# An antibody against a phage gp6-like head-tail connector protein

The surface this antibody covers on its target, a phage gp6-like head-tail connector protein, consists of two helical stretches and their adjoining loops. It mixes hydrophobic side chains with charged and polar ones. All structures and binding effects here are model predictions, not experimental findings.

Target sequence: MIQEIKDYLRIDDDADMGLEGIIQRGKKYLSRLTGTTLNFEEEDLPQQLLFDYCRYTINNSLEYFETNFATDILMLQLQEGVKACENESEA

Starting heavy and light variable domains: VH: QVQLVQSGAEVKKPGSSVKVSCKTSGGTFTNYWINWVRQAPGQGPEWMGRVFTEDGYTNYAQKFQGRITITADKSTSTAYMELSSLTSEDTAIYYCARAIILGGIQLFLYWGQGTLVTVSS VL: QSVLTQPPSASGTPGQRVTISCSGSSSNIGLDRLNWYQHLPGTAPKLLMSSVINRFSGVPARFSGSKSGTSASLAISGLRSEDEADYYCASSEGVLSGVVFGGGTKLTVL

Predicted starting complex, target first:
């Protein structure tokens, strides 16, 4: 995970930008926006959004993240909302 | 099957506080929003606030800011809503609800059975 | 936050169609951010509709939703006595924004 994000952001291994903290904040933020447990390791959409959250944070642009990824965030919310409804109906 | 089970009815005096519990059973507690909504006699529902059960992050309605506290206890799978400085206008049925998120907002799909709080002298 | 306005009451006879309105704003109804709840006395509220038109699982097809501009409607066709309840619209301006409920419409089945 962290190395993949470093590669995406083109960050040297020598640069300590507090990336671990940024990743954890990103996971919490995206989890709050979707209201569910997300798989950041194996699912493309949560992973992509986490990578872009980290990129926006490092570039001091986080205030634009939600607006610029609104469609992707809505799509993720839809996917997770459908899963929640299906789990309810399995009883 | 997910169920939200609330604590029992309470009778309170003006100026006191009430703490209502909301236990999740039959499913996962963490990584969900638990919202609190009340309904006074003859009134529409009123959203009070919410907590994200994974990390305790909260939003409160401005009307209740300063006298409401909403918490989540992962060890007991229980959310709590505490309302202080009670008046007779706080007499209502208090509900907890677990949200799903669709269309960019929270929807209240699972509801507790409600807790009647009566504030009288 | 926008106020959601509903008529305080509505009525119909069994088998008829009744419509309940909810007036909002461009930032909620205009973005399809409107939901409907049914509240039967003595029970918890029940989510009926999301995003103006989408029925939740187990909601009879005789319930339908629509909008025009910043006003939404819940329609109940083939009215039944069991539909006698309070109906609330609700909306928000985002996941982390506050939730607003309409004042409710008491539906009486004559």

Numbering runs sequentially along each chain, without an antibody scheme. Antibody residues are marked heavy or light. Each design is compared with the reference, the best design so far.

## The light-chain edge and the patch around target R32

Q: Is it true that light V95Y would leave binding unaffected?

A: No, binding is predicted to rise, and this becomes the reference. In CDR-L3, valine rests against target L33, whereas tyrosine finds no steady partner, and light L96 also leaves L33. Meanwhile, heavy I100 reaches target A84 and light S57 reaches target S89, so the benefit may be indirect.

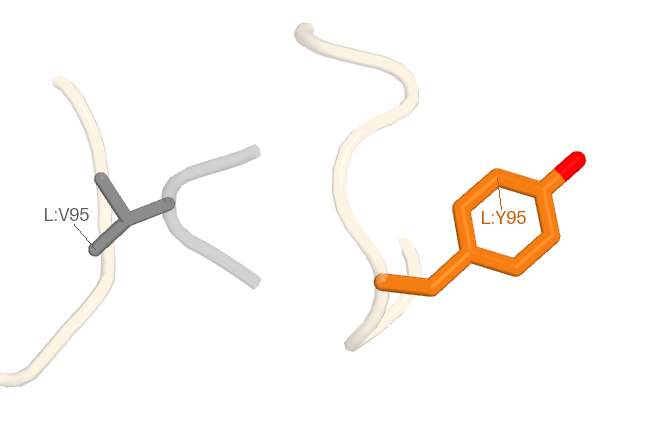
Light V95Y, with the old side chain gray and the new one orange; target residues, blue in these close-ups, are too distant to appear. These views use one predicted model apiece and draw its polar contacts as dashes; the text follows the consensus of the predictions, so the two can differ.

Q: Are heavy N31R, heavy Y57F and light S57T together positive, negative or null for affinity?

A: Strongly negative, the model predicts. In CDR-H1, heavy N31 hydrogen-bonds to target T36 and T37, while the longer arginine only leans on them. Heavy F57 still meets target R32, and light T57 just grazes target S89. The lost hydrogen bonds are a plausible cause, though no mutation is isolated.

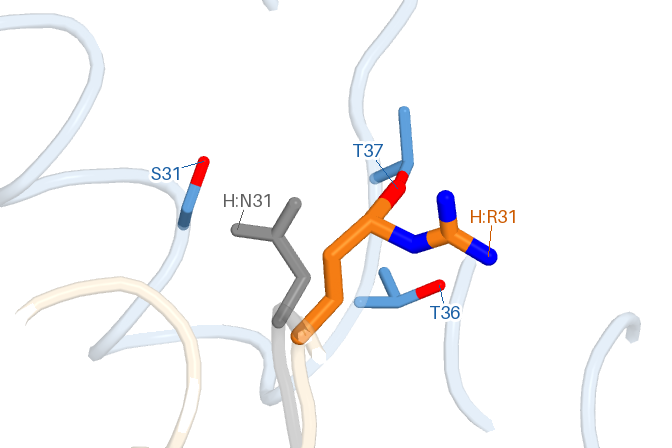
Heavy N31R beside target S31, T36 and T37.

Q: Does binding get worse or better with heavy W33P, heavy F52A and light F56L?

A: Much worse in the prediction, with no reliable placement of the antibody. In the reference, heavy W33 and F52 lie against target R32, W33 also bonds to its backbone, and light F56 touches target C85. Proline and alanine probably cannot replace the broad rings that shelter the arginine.

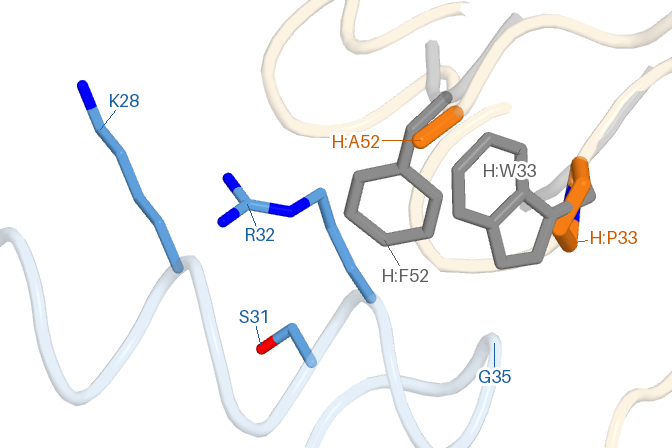
Heavy F52A and W33P, overlaid on the reference pose near target S31, R32 and G35.

## The loops around target S31 and E88

Q: If heavy F29S, E54Q and I105V plus light Y95V were the only differences, would binding stay the same?

A: No, it is predicted to increase, and all four carry forward. None of the replaced residues holds a steady contact. Now heavy S29 hydrogen-bonds to target E88, heavy Q54 hydrogen-bonds to target S31, and the restored light V95 meets target L33. Heavy V105 stays out of contact. The new polar pairings may help, but the pose also shifts, so the credit cannot be divided.

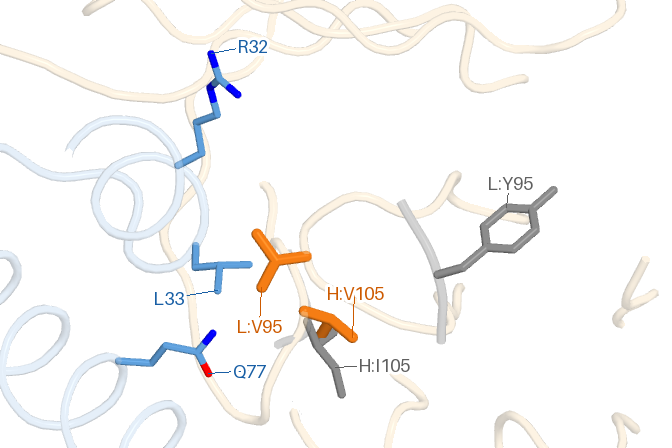
Light Y95V and heavy I105V near target R32, L33 and Q77.

Q: Should heavy G27Y, heavy F52W and light V95L go into affinity maturation?

A: No, they are predicted to undermine binding. Heavy Y27 loses glycine's faint contact with target E88 and A91. Heavy W52 keeps phenylalanine's partners and adds target T36, while light L95 trades target L33 for E66 and I73. Heavy V2, T28 and S29 lose contacts with target E88, suggesting that the added bulk unsettles that edge.

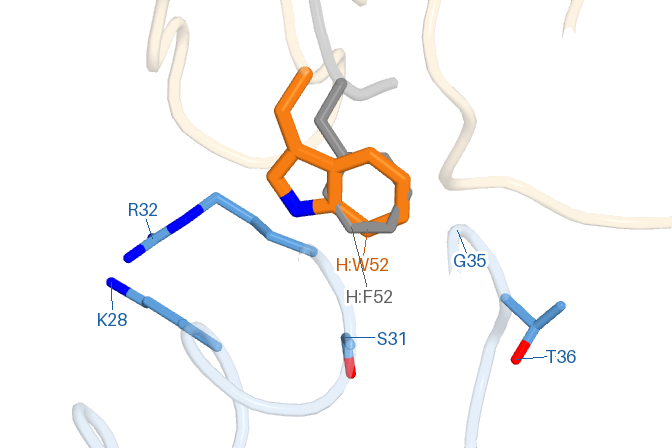
Heavy F52W beside target S31, R32, G35 and T36.

Q: Will the design with heavy S29F and Q54G plus light F56M and G98P bind worse?

A: Yes, worse according to the model. Phenylalanine and glycine give up the hydrogen bonds from heavy S29 to target E88 and heavy Q54 to target S31. Neither light position has a steady contact before or after, so the heavy mutations are the likelier cause.

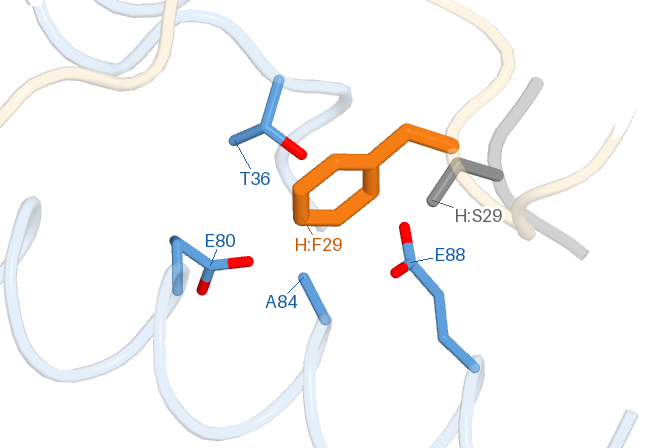
Heavy S29F near target T36, A84 and E88.

Q: Is it true that heavy R98E would leave binding unaffected?

A: No, predicted binding drops. This CDR-H3 arginine forms a salt bridge with target E88, while glutamate makes no steady contact. Heavy V2, T28 and S29 also lose contacts with E88. The reversed charge probably repels the target's carboxylate, and new contacts further along CDR-H3 do not compensate.

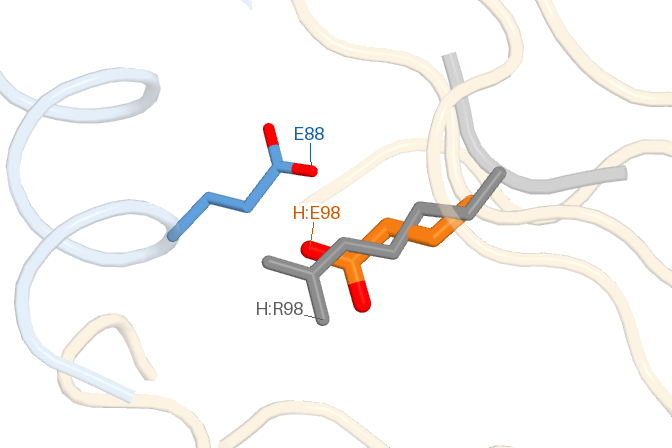
Heavy R98E with target E88.

Q: How does heavy A99S rate for affinity: positive, negative or null?

A: Null in the prediction, so the reference stays. Neither alanine nor serine steadily touches the target from this CDR-H3 position, and the added hydroxyl appears to be tolerated.

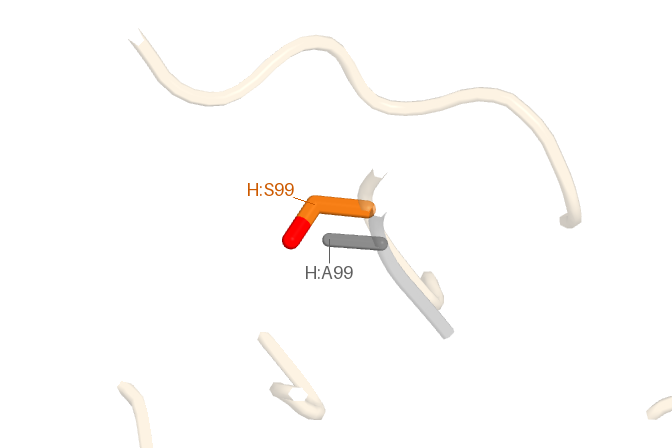
Heavy A99S, with no target residue close enough to draw.

Q: Does binding get worse or better with heavy A99S, heavy Q106I and light F56P?

A: Better, the model predicts, and this is the new reference. None of these positions steadily touches the target before or after. Elsewhere, heavy T28 switches its hydrogen bonding from target E88 to N87, heavy S29 loses its backbone bond to E88, and heavy R98 settles against E88. Since A99S alone is neutral, the other mutations may contribute by adjusting loop shape, but their own contacts offer no explanation.

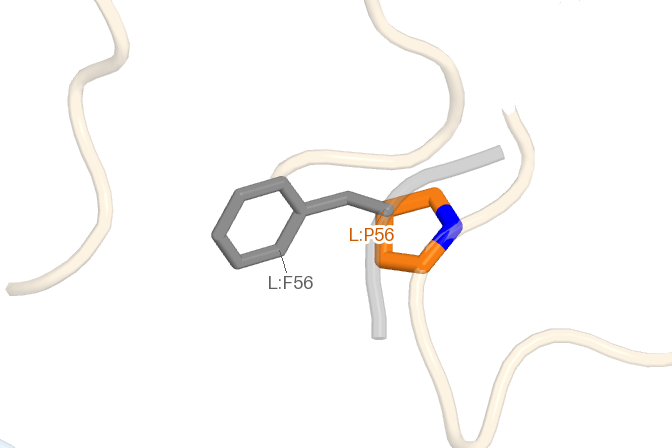
Light F56P, with no target residue close enough to draw.

## Side chains facing target R32, N87 and E88

Q: If heavy F52H, D55Y and Y57V were the only changes, would binding stay the same?

A: No, it is predicted to fall sharply, with no dependable pose. All three CDR-H2 residues engage target R32 in the reference, F52 and Y57 through their rings and D55 through a salt bridge. Removing the negative charge while reshaping the aromatic surroundings probably dismantles the arginine's site.

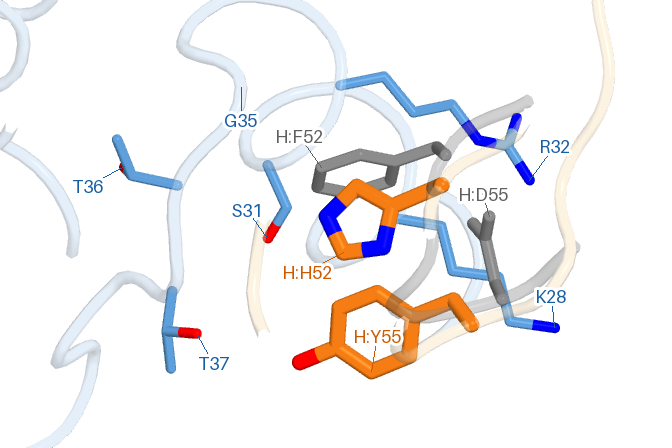
Heavy F52H and D55Y, overlaid on the reference pose near target S31, R32 and G35.

Q: Should heavy F52Y, I100F and I101K plus light S97T go into affinity maturation?

A: No, they badly undermine predicted binding and leave the pose uncertain. In the reference, heavy F52 covers target S31, R32 and G35, heavy I100 meets target A84, and heavy I101 meets target T34 and Q77. Light S97 has no steady partner. Crowding by larger rings or burial of lysine's charge could be responsible.

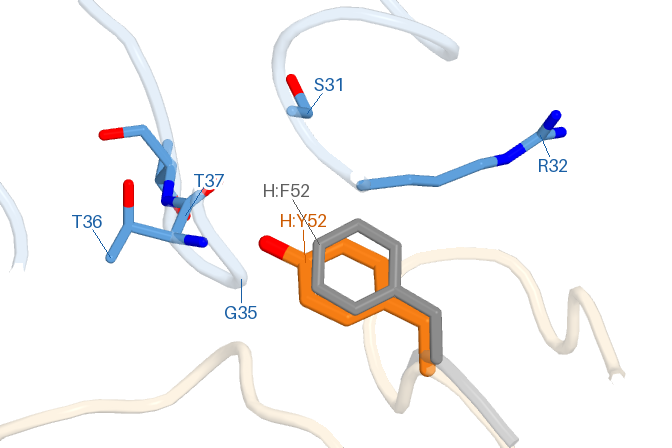
Heavy F52Y, overlaid on the reference pose near target S31, R32 and G35.

Q: Is the design with heavy Y32K, Y57T, R98W and Y110A going to bind worse?

A: Yes, far worse in the model, and the pose shifts. Heavy W98 touches target E88 but cannot form a salt bridge, and heavy A110 loses tyrosine's packing and hydrogen bond to E88's backbone. Heavy K32, like the tyrosine before it, only brushes the target, while heavy T57 still meets target R32. A weakened hold on E88 is a likely contributor.

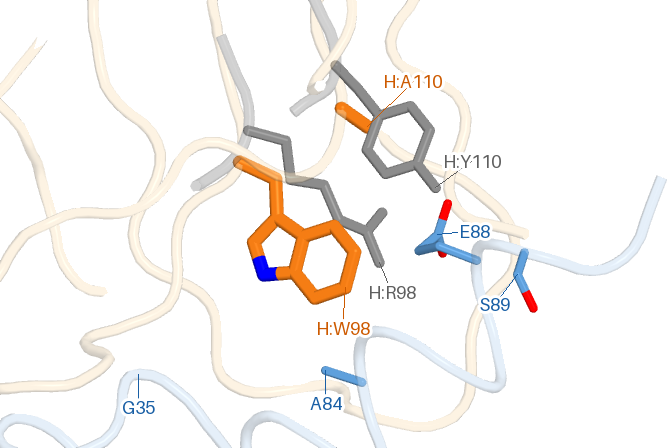
Heavy R98W and Y110A near target A84, E88 and S89.

Q: Is it true that heavy T28L would leave binding unaffected?

A: Yes, it is predicted to be essentially unaffected, and the reference stays. Leucine loses threonine's side-chain hydrogen bonds to target N87 but keeps the backbone pairing and nestles against N87 and E90. Heavy I100 also gains contacts, so packing may offset the polar loss.

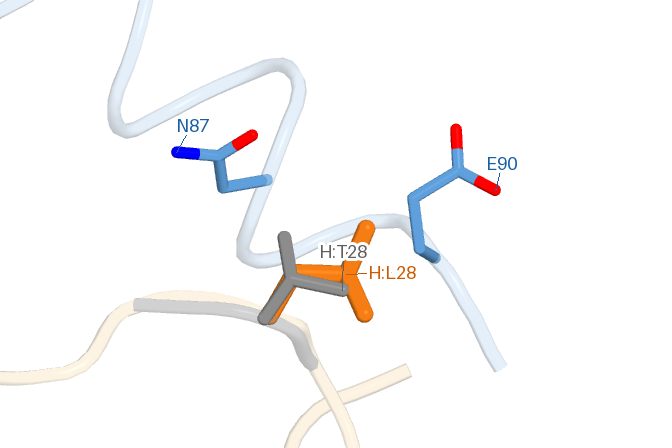
Heavy T28L beside target N87 and E90.

## CDR-H3 along the target helix

Q: Are heavy F52D, I101D and G103P plus light V95I positive, negative or null for affinity?

A: Strongly negative in the prediction, with no trustworthy pose. Aspartates replace the hydrophobic side chains that cover target S31, R32 and G35 (heavy F52) and T34 and Q77 (heavy I101). Proline stiffens the loop where glycine skims target L74, Q77 and L78, and isoleucine enlarges the residue facing target L33. Burying the new charges is probably costly.

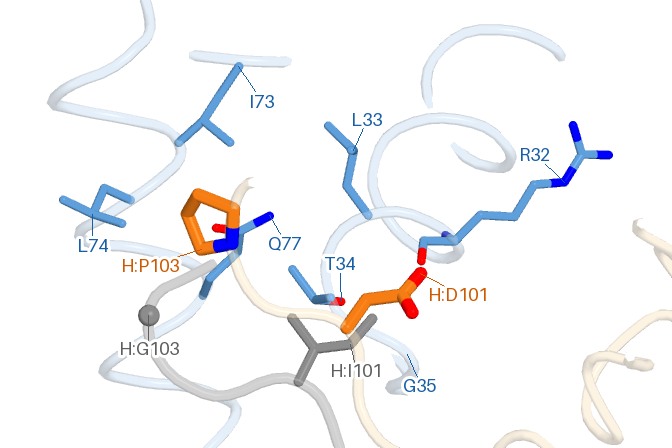
Heavy I101D and G103P, overlaid on the reference pose near target T34, L74 and Q77.

Q: Does binding get worse or better with heavy I101T?

A: Worse, the model predicts. Threonine still touches target T34 and Q77, but it is smaller and more polar than isoleucine. Hydrogen bonds from heavy T28 to target N87 and heavy Q54 to target S31 disappear, suggesting that a fuller hydrophobic side chain here steadies the wider interface.

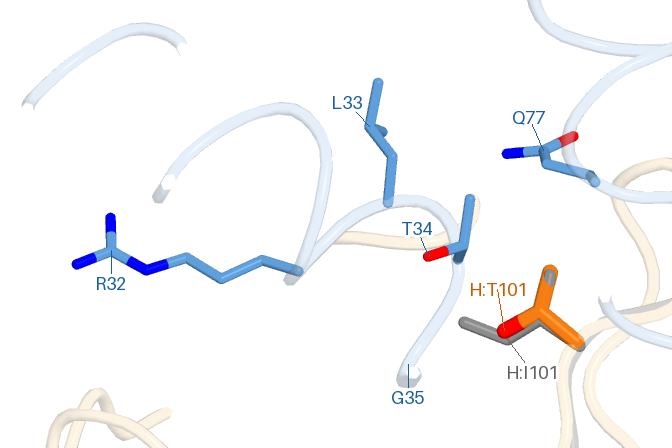
Heavy I101T beside target T34 and Q77.

Q: If heavy Q54E, L102S and G104P were the only differences, would binding stay the same?

A: No, it is expected to decrease. Heavy E54 loses the hydrogen bond to target S31, and heavy S102 gives up leucine's packing against target L78 and G81. Heavy P104 touches target L74 but loses glycine's backbone bond to Q77, although heavy G103 gains one. Any of these losses could contribute.

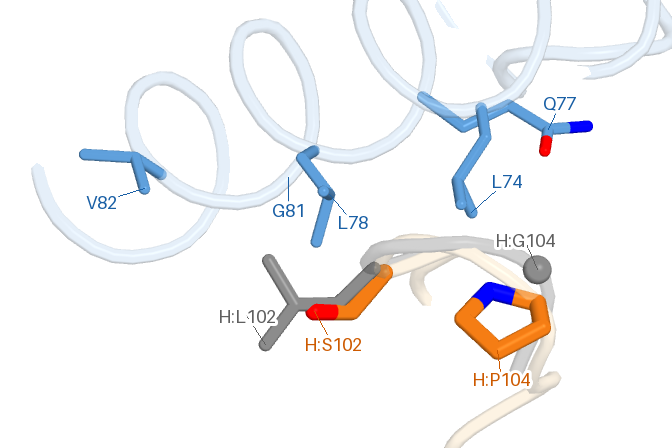
Heavy L102S and G104P near target L74, Q77, L78 and G81.

Q: Should heavy G103W go into affinity maturation?

A: It is optional, since predicted binding is about the same, and the reference stays. Where glycine only skims the helix, tryptophan lies against target L74, M75 and L78. Heavy I100 loses target A84, however, which may cancel the benefit.

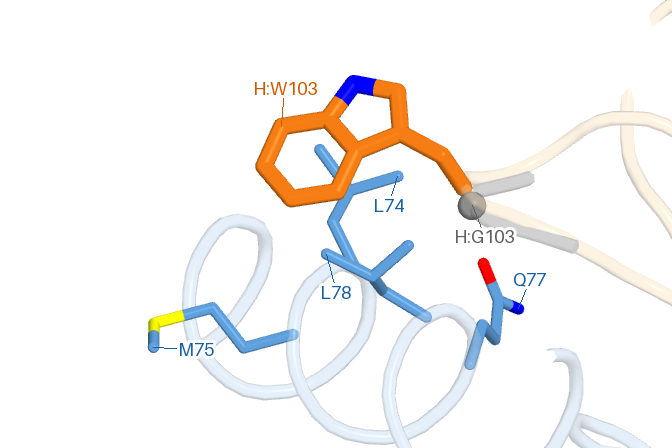
Heavy G103W beside target L74, M75 and L78.

## What this target wants

The best design overall carries heavy F29S, E54Q, A99S, I105V and Q106I plus light F56P. It is predicted to bind far better than the start, with a confidently modelled interface.

Final sequences: VH: QVQLVQSGAEVKKPGSSVKVSCKTSGGTSTNYWINWVRQAPGQGPEWMGRVFTQDGYTNYAQKFQGRITITADKSTSTAYMELSSLTSEDTAIYYCARSIILGGVILFLYWGQGTLVTVSS VL: QSVLTQPPSASGTPGQRVTISCSGSSSNIGLDRLNWYQHLPGTAPKLLMSSVINRPSGVPARFSGSKSGTSASLAISGLRSEDEADYYCASSEGVLSGVVFGGGTKLTVL

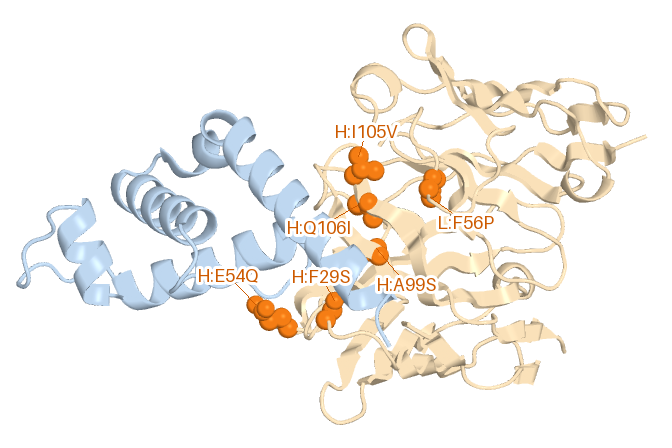
The final complex, with the target pale blue, the antibody pale orange and side chains that differ from the start as orange spheres.

The predictions favor surrounding target R32 with aromatic rings at heavy W33, F52 and Y57 and a negative charge at heavy D55, though these positions are only tested in combinations. At target E88, they favor the positive charge of heavy R98, supported by heavy Y110.

In between, they favor hydrophobic side chains at heavy I100, I101 and L102, facing target A84, T34 and L78 respectively. Neutral polar residues at heavy N31 and Q54 appear to suit target T37 and S31, and the best design also keeps serine at heavy 29. Heavy 28, 99 and 103 each tolerate the substitution tried alone.

The predictions argue against reversing the charge at heavy 98, putting polar or charged residues at heavy 101, and stripping the rings around target R32. Extra bulk that adds contacts does not, by itself, improve predicted binding.